How does a binder cover a patch of oily helix surface while also accommodating the charges around it? That is the problem posed by this site on an antitoxin Xre/MbcA/ParS-like toxin-binding domain-containing protein from Pseudomonadota. Aromatic and aliphatic side chains, which favor burial, lie beside lysines, arginines and acids, which need water or a polar partner.

The target sequence is: MTENFAVQYSKVLKRATQVLGSREAAERWMAAPALGLERRRPIDMLSNAEDLEVLETFLGRIEYGVYH

The binder is a nanobody, and it starts as: DVQLVESGGGLVQAGGSLRLSCAASGFLNEDDGLQWGRQAPGKGREWVSFINQRGNLTAYASSVKGRFTISRDNAKNTLYLQMNNLKPEDTALYYCAKLTLLSTGTPIISWGQGTQVTVSS

Folding the sequences together gives this model.
Amino acid sequence: MTENFAVQYSKVLKRATQVLGSREAAERWMAAPALGLERRRPIDMLSNAEDLEVLETFLGRIEYGVYH
Amino acid sequence: DVQLVESGGGLVQAGGSLRLSCAASGFLNEDDGLQWGRQAPGKGREWVSFINQRGNLTAYASSVKGRFTISRDNAKNTLYLQMNNLKPEDTALYYCAKLTLLSTGTPIISWGQGTQVTVSS
Repeated sequence: MTENFAVQYSKVLKRATQVLGSREAAERWMAAPALGLERRRPIDMLSNAEDLEVLETFLGRIEYGVYH
Repeated sequence: DVQLVESGGGLVQAGGSLRLSCAASGFLNEDDGLQWGRQAPGKGREWVSFINQRGNLTAYASSVKGRFTISRDNAKNTLYLQMNNLKPEDTALYYCAKLTLLSTGTPIISWGQGTQVTVSS
């Protein structure tokens, strides 16, 4: 659903901006495949609840300085 | 305010291609994203694709990935959707939308009126 993508994109981008320091950095992170996400891009993980939970946990680890 | 006007829809046979355009009349904020959505008869709205302001972040619904390509021309304030290998299930009213983020993190979505795409088998 179009509104669901917009809501999740906005929520994750805002949090990633706070964690990474700028909107530009957050957008680059959203675009980049990550090994900690099984080489998936964060923006491709916004469409279902399971992927969202993985993504939000991943961001939480970055925020508190835990490396995986 | 921005007015969004879609064009390029039509009737096409399965396997065919169409290119949709969305003209934005007015100011687009540098932080605004653009997206395509569609609504098939008797169904809810379905997100199709997203592109950020710079054009360097794109995403697609799984049902169209590999067949559809989103792009934008910021000099013309125009959003495009190239649709290849069209299928009858792609039949829908296609509309573009502007995504504006508020400082609270709440999105504002502004919709166009839509352009009809009909894919015959």

All structures and binding outcomes here come from computation, not from experiments. Residues are numbered sequentially along each chain, without an antibody numbering scheme. Each variant makes one mutation in the baseline, the best design so far, and is compared with it.

What happens when serine 103 in the binder's CDR3 loop, which only grazes the target's Lys14, becomes aspartate? The mutation is predicted to boost binding, and it joins the baseline. Asp103 still only grazes Lys14, and the binder's Leu101 loses contact with target Leu13. The contacts don't explain the gain, though a general attraction between the acid and nearby lysines might.

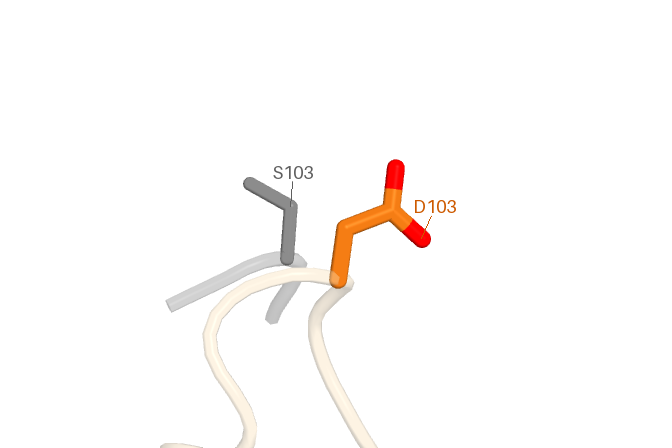
Serine 103 to aspartate, with the old side chain gray and the new one orange; target residues, blue in close-ups, are too distant to be drawn here. In every panel, a dashed line is a polar contact in that particular model; the description keeps to bonds found in a majority of the models.

How does phenylalanine 50 to tryptophan fare? This CDR2 ring rests against the target's Phe5, Tyr9 and Ile43. The predicted effect is strongly negative. No reliable bound arrangement emerges, so there are no new contacts to inspect, but the larger indole plausibly fails to fit the space that phenylalanine fills.

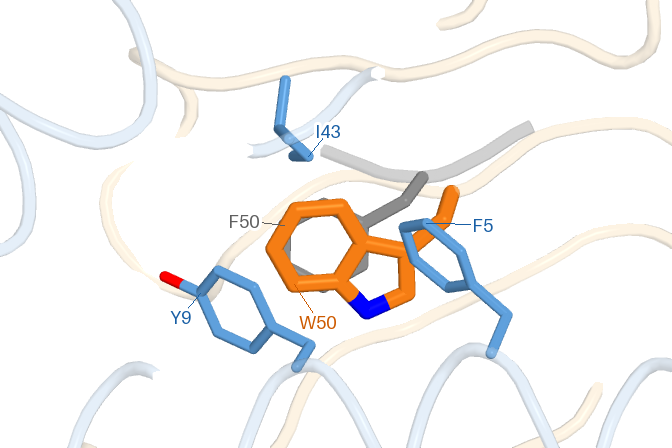
Phenylalanine 50 to tryptophan, with target Phe5, Tyr9 and Ile43.

What about leucine 57 to threonine, also in CDR2? The leucine lies against Tyr9, Met30, Ala31 and Ile43 of the target. This variant is predicted to diminish binding sharply, and the complex cannot be modelled with confidence. Threonine is shorter, more polar and branched next to the backbone, any of which could suit this greasy patch poorly.

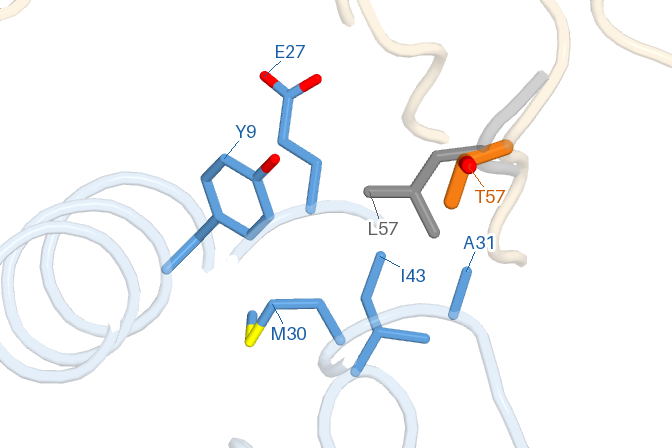
Leucine 57 to threonine, with target Tyr9, Glu27, Met30, Ala31 and Ile43.

Does it matter if CDR3 leucine 101, which touches the target's Tyr9 and Ser10, becomes glutamate? Predicted binding is about the same, so the baseline keeps leucine. Glu101 forms a salt bridge with target Lys14. Among other shifts, the binder's Gln35 gains hydrogen bonds to the target backbone, while its Asp31 lets go of target Arg23. The gains and losses may simply cancel.

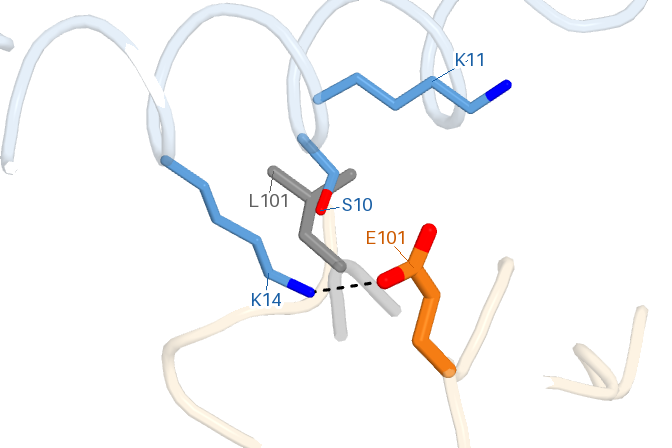
Leucine 101 to glutamate, with the old binder laid onto the new pose beside target Ser10, Lys11 and Lys14.

What comes of changing asparagine 52 to tyrosine? This CDR2 residue makes only glancing contact with the target's Glu27. The predicted effect is negative. Tyr52 leans on Glu27 and hydrogen bonds to it, but the binder loses the salt bridge from its Asp31 to target Arg23 and the contact from its Leu57 to target Tyr9. Making room for the ring seems to cost more than the ring contributes.

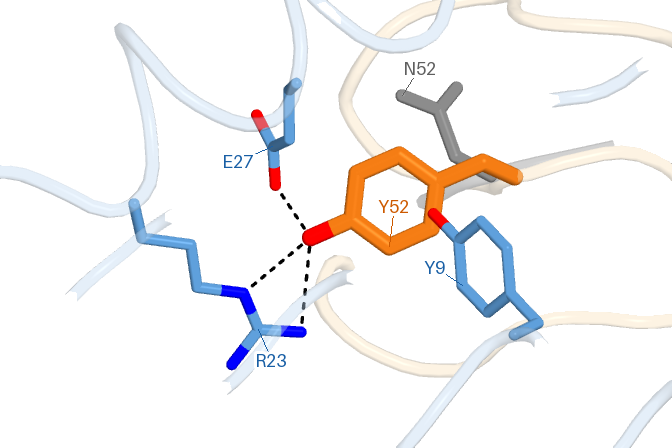
Asparagine 52 to tyrosine, with target Tyr9, Arg23 and Glu27.

How does the interface respond to isoleucine 109 to tyrosine? The isoleucine, late in CDR3, sits against Glu3 and Ala6 near the target's N-terminus. Binding is predicted to diminish greatly, and the nanobody has no dependable placement on the target. A long, rigid phenol may be unable to nestle against the helix as the compact isoleucine does.

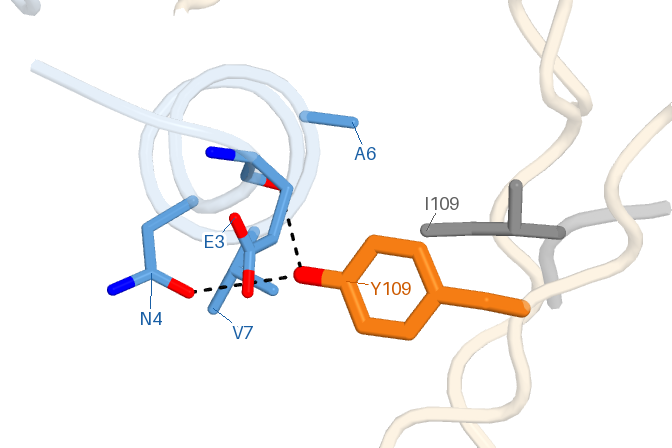
Isoleucine 109 to tyrosine, with target Glu3, Asn4, Ala6 and Val7.

What if CDR2 leucine 57, in its patch of target Tyr9, Met30, Ala31 and Ile43, becomes isoleucine? The predicted effect is large and negative, with no trustworthy model of the complex. These side chains are isomers with similar hydrophobicity, so shape is the likely issue. Isoleucine, like threonine, branches at the beta carbon, whereas leucine branches one carbon farther out.

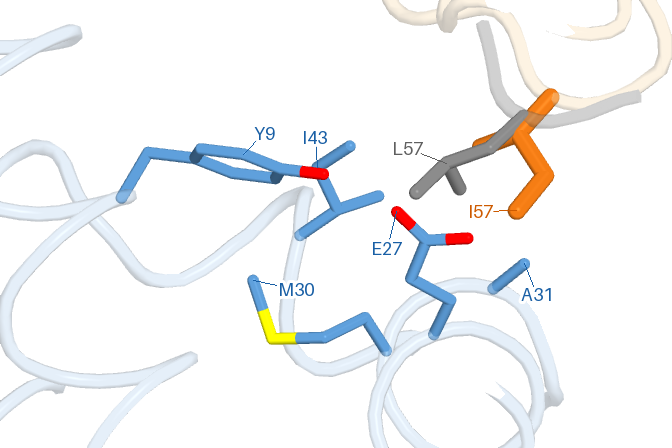
Leucine 57 to isoleucine, with target Tyr9, Glu27, Met30, Ala31 and Ile43.

What does aspartate 31 to leucine do in CDR1? The aspartate lies against the target's Arg23, making a salt bridge and a backbone hydrogen bond. The prediction is essentially unchanged, and Asp31 stays. Leu31 finds no lasting contact, but the binder's neighboring Asp32 takes over the salt bridge amid small shifts elsewhere. That handover probably covers the loss.

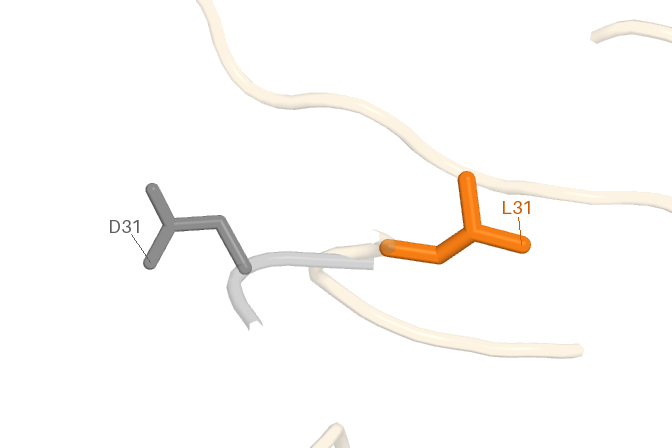
Aspartate 31 to leucine, with the old binder laid onto the new pose and no target residue near enough to draw.

Does asparagine 56 to threonine make a difference? This CDR2 asparagine has no consistent contact with the target. The predicted effect is positive, and Thr56 is carried forward with Asp103. The threonine merely brushes target Ala31, too little to account for the result. It might help shape the loop that presents the binder's Leu57, but that is conjecture.

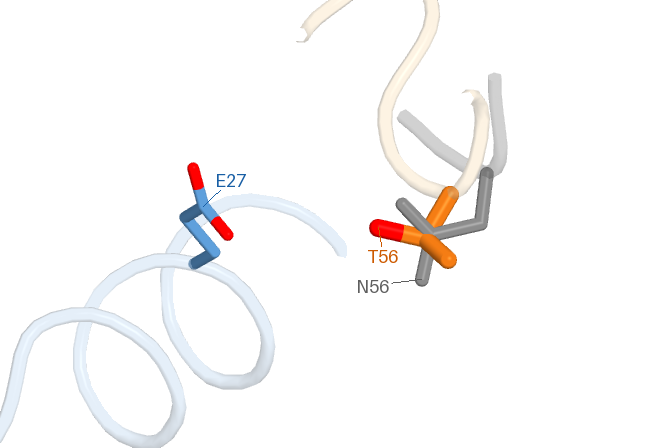
Asparagine 56 to threonine, with target Glu27.

What follows from leucine 99 to tyrosine? This CDR3 leucine touches the target's Ala6 and Tyr9. The mutation is predicted to diminish binding severely. Tyr99 keeps the contact with Ala6 but not with Tyr9, and the binder's Pro107 comes away from Ala6. The bigger ring probably disturbs the close fit between loop and helix.

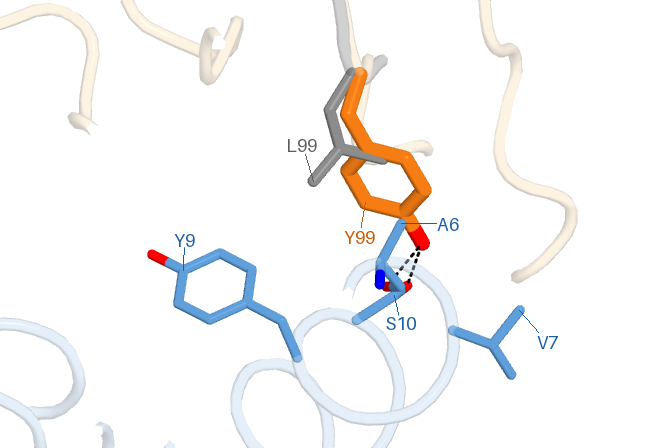
Leucine 99 to tyrosine, with target Ala6, Val7, Tyr9 and Ser10.

How about phenylalanine 50 to asparagine, replacing the CDR2 ring that meets target Phe5, Tyr9 and Ile43? Here the predicted effect is heavily negative, and no convincing bound structure results. A small amide presumably leaves those nonpolar surfaces poorly covered. Together with the tryptophan variant, this suggests that both size and hydrophobicity matter at this position.

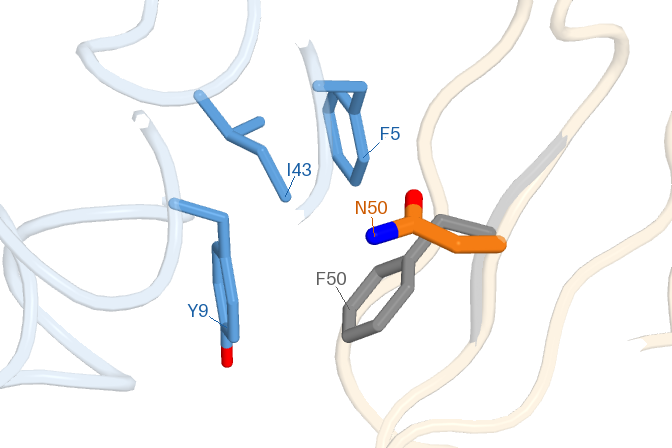
Phenylalanine 50 to asparagine, with the variant laid onto the earlier design's pose beside target Phe5, Tyr9 and Ile43.

What happens with asparagine 52 to arginine? In this baseline, the CDR2 asparagine skims the target's Tyr9 and Glu27. Arginine is predicted to diminish binding. It forms a salt bridge with Glu27 but also brings positive charge close to target Arg23. Despite some gains elsewhere, the binder's Asp31 and Arg54 lose salt bridges, and its Leu57 again parts from Tyr9. Repulsion may contribute, but the similar losses with neutral tyrosine point to bulk as a shared cause.

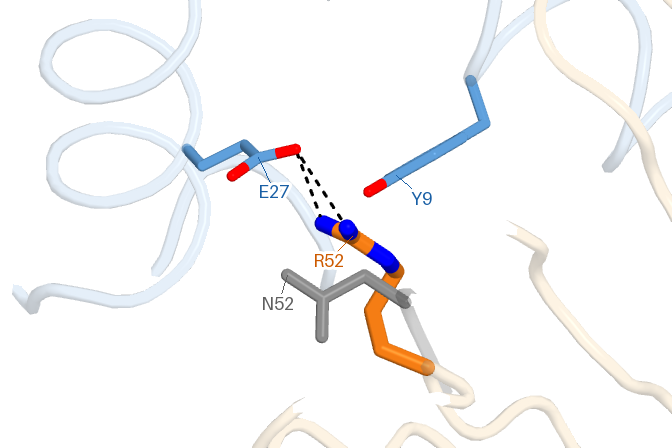
Asparagine 52 to arginine, with target Tyr9 and Glu27.

What does glycine 105 to aspartate bring to CDR3? The glycine lightly touches the target's Ser10, Lys11 and Lys14. This mutation is predicted to boost binding, and the baseline adopts it. Asp105 settles against Lys11, and the binder's Leu102 gains a backbone hydrogen bond to Lys14. In CDR1, Asp32 replaces Asp31 as the partner of target Arg23. An acid probably suits this lysine-bearing stretch, although Asp105 makes no salt bridge itself.

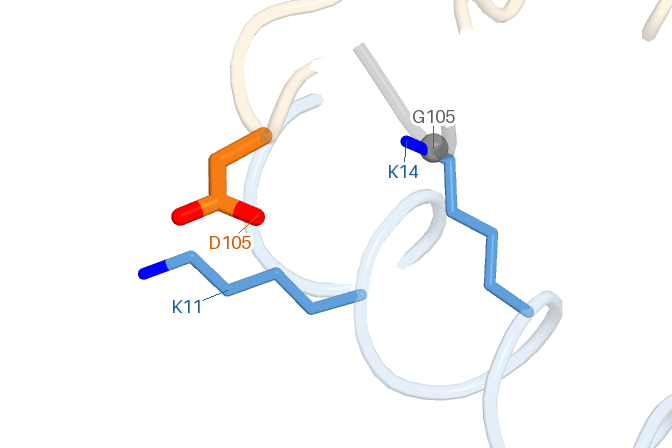
Glycine 105 to aspartate, with the old binder laid onto the new pose beside target Lys11 and Lys14.

What if aspartate 103 now returns to serine? At this stage the CDR3 aspartate makes a backbone hydrogen bond to target Lys14. The predicted effect is neutral, so the baseline retains Asp103. Serine makes the same bond, which needs no particular side chain. With Asp105 nearby, the charge at position 103 may have become redundant, a reminder that a mutation's value can depend on its neighbors.

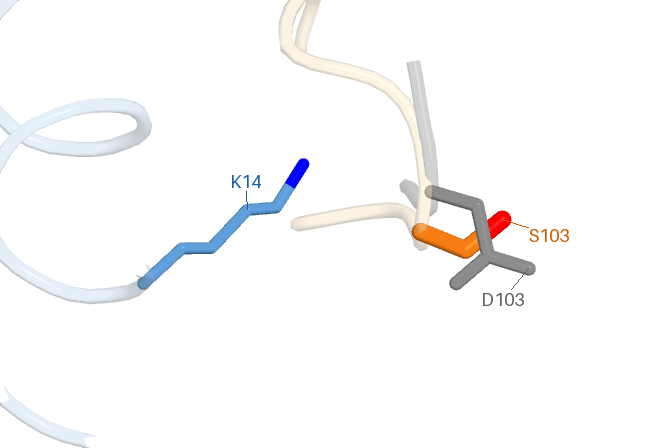
Aspartate 103 to serine, with target Lys14.

How does leucine 57 to valine compare? The CDR2 leucine still contacts the target's Tyr9, Met30, Ala31 and Ile43. Valine is predicted to diminish binding. Of those partners it keeps only Ala31, and a new contact between framework Trp111 and target Glu3 does not compensate. Valine appears to lack leucine's reach, and it shares the early branching of threonine and isoleucine.

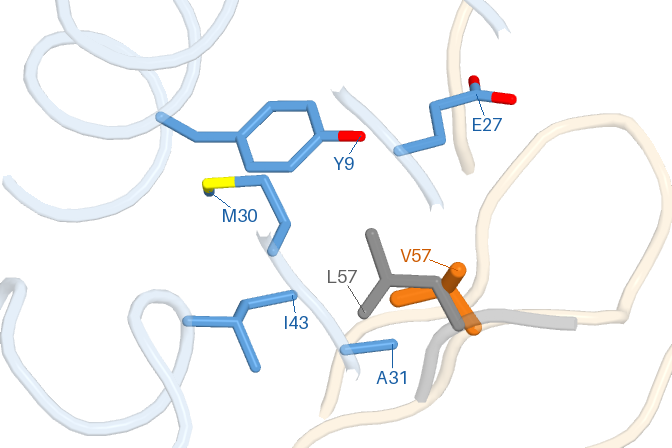
Leucine 57 to valine, with target Tyr9, Glu27, Met30, Ala31 and Ile43.

What is the effect of leucine 102 to tyrosine, at a CDR3 position whose backbone hydrogen bonds to target Lys14? The prediction is negative. Tyr102 keeps only a faint contact with Lys14. The binder's Asp32 also loses its salt bridge to target Arg23, although its Asp31, Leu57 and Leu101 pick up contacts. The ring may shift the loop and, with it, the way the nanobody sits.

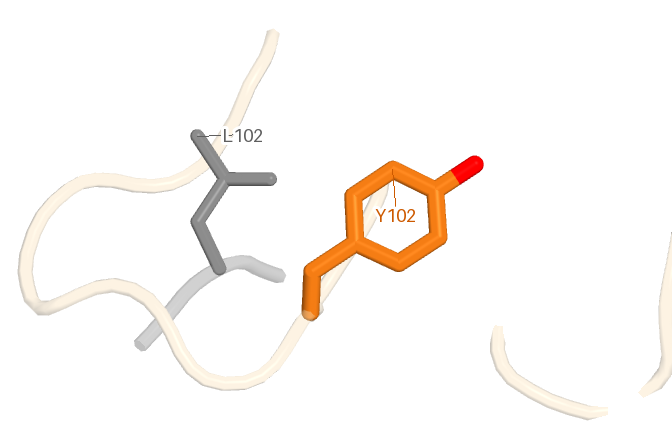
Leucine 102 to tyrosine, with no target residue near enough to draw.

The best design overall combines serine 103 to aspartate, asparagine 56 to threonine and glycine 105 to aspartate. Together they are predicted to boost binding greatly over the start, and the modelled interface carries moderate confidence.

Its sequence is: DVQLVESGGGLVQAGGSLRLSCAASGFLNEDDGLQWGRQAPGKGREWVSFINQRGTLTAYASSVKGRFTISRDNAKNTLYLQMNNLKPEDTALYYCAKLTLLDTDTPIISWGQGTQVTVSS

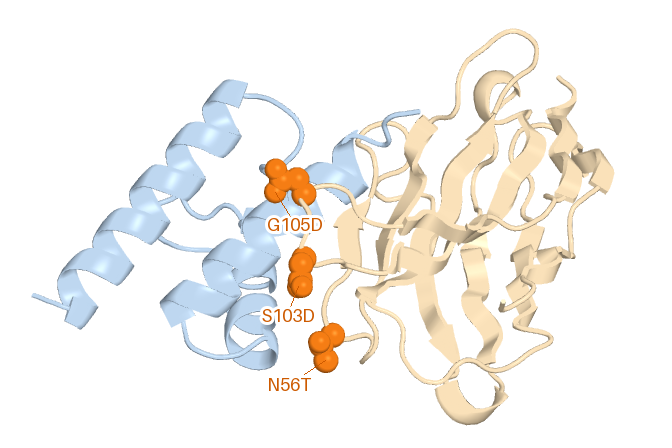
The whole final complex, with the target pale blue, the binder pale orange and the side chains that differ from the start as orange spheres.

So what does this target want from a binder? The predictions favor a closely fitted hydrophobic center. The binder's Phe50 covers target Phe5 and Tyr9, and its Leu57 reaches across Tyr9, Met30, Ala31 and Ile43. In CDR3, the compact nonpolar side chains of Leu99, Pro107 and Ile109 line the target's N-terminal stretch. The binder's Trp47 and Ala59 add packing, while its Thr58 backbone meets target Arg41 and its Lys65 pairs with target Asp44, though these positions, like Pro107, are untested.

At the rim, the predictions favor acids near the target's positive charges. That means aspartate at binder position 105 beside target Lys11, with another at 103 apparently optional, and an aspartate at 31 or 32 for target Arg23. The backbone of binder residues 102 to 104 engages target Lys14. In CDR2, threonine is preferred to asparagine at 56, and the modest asparagine at 52 is preferred to either larger replacement.

The predictions disfavor tyrosine at binder positions 99, 102 and 109, a bigger ring or a small polar group at 50, and beta-branched side chains at 57. They also argue against reaching for target Glu27 with a bulky residue at 52, where a new hydrogen bond or salt bridge comes at the expense of contacts already in place.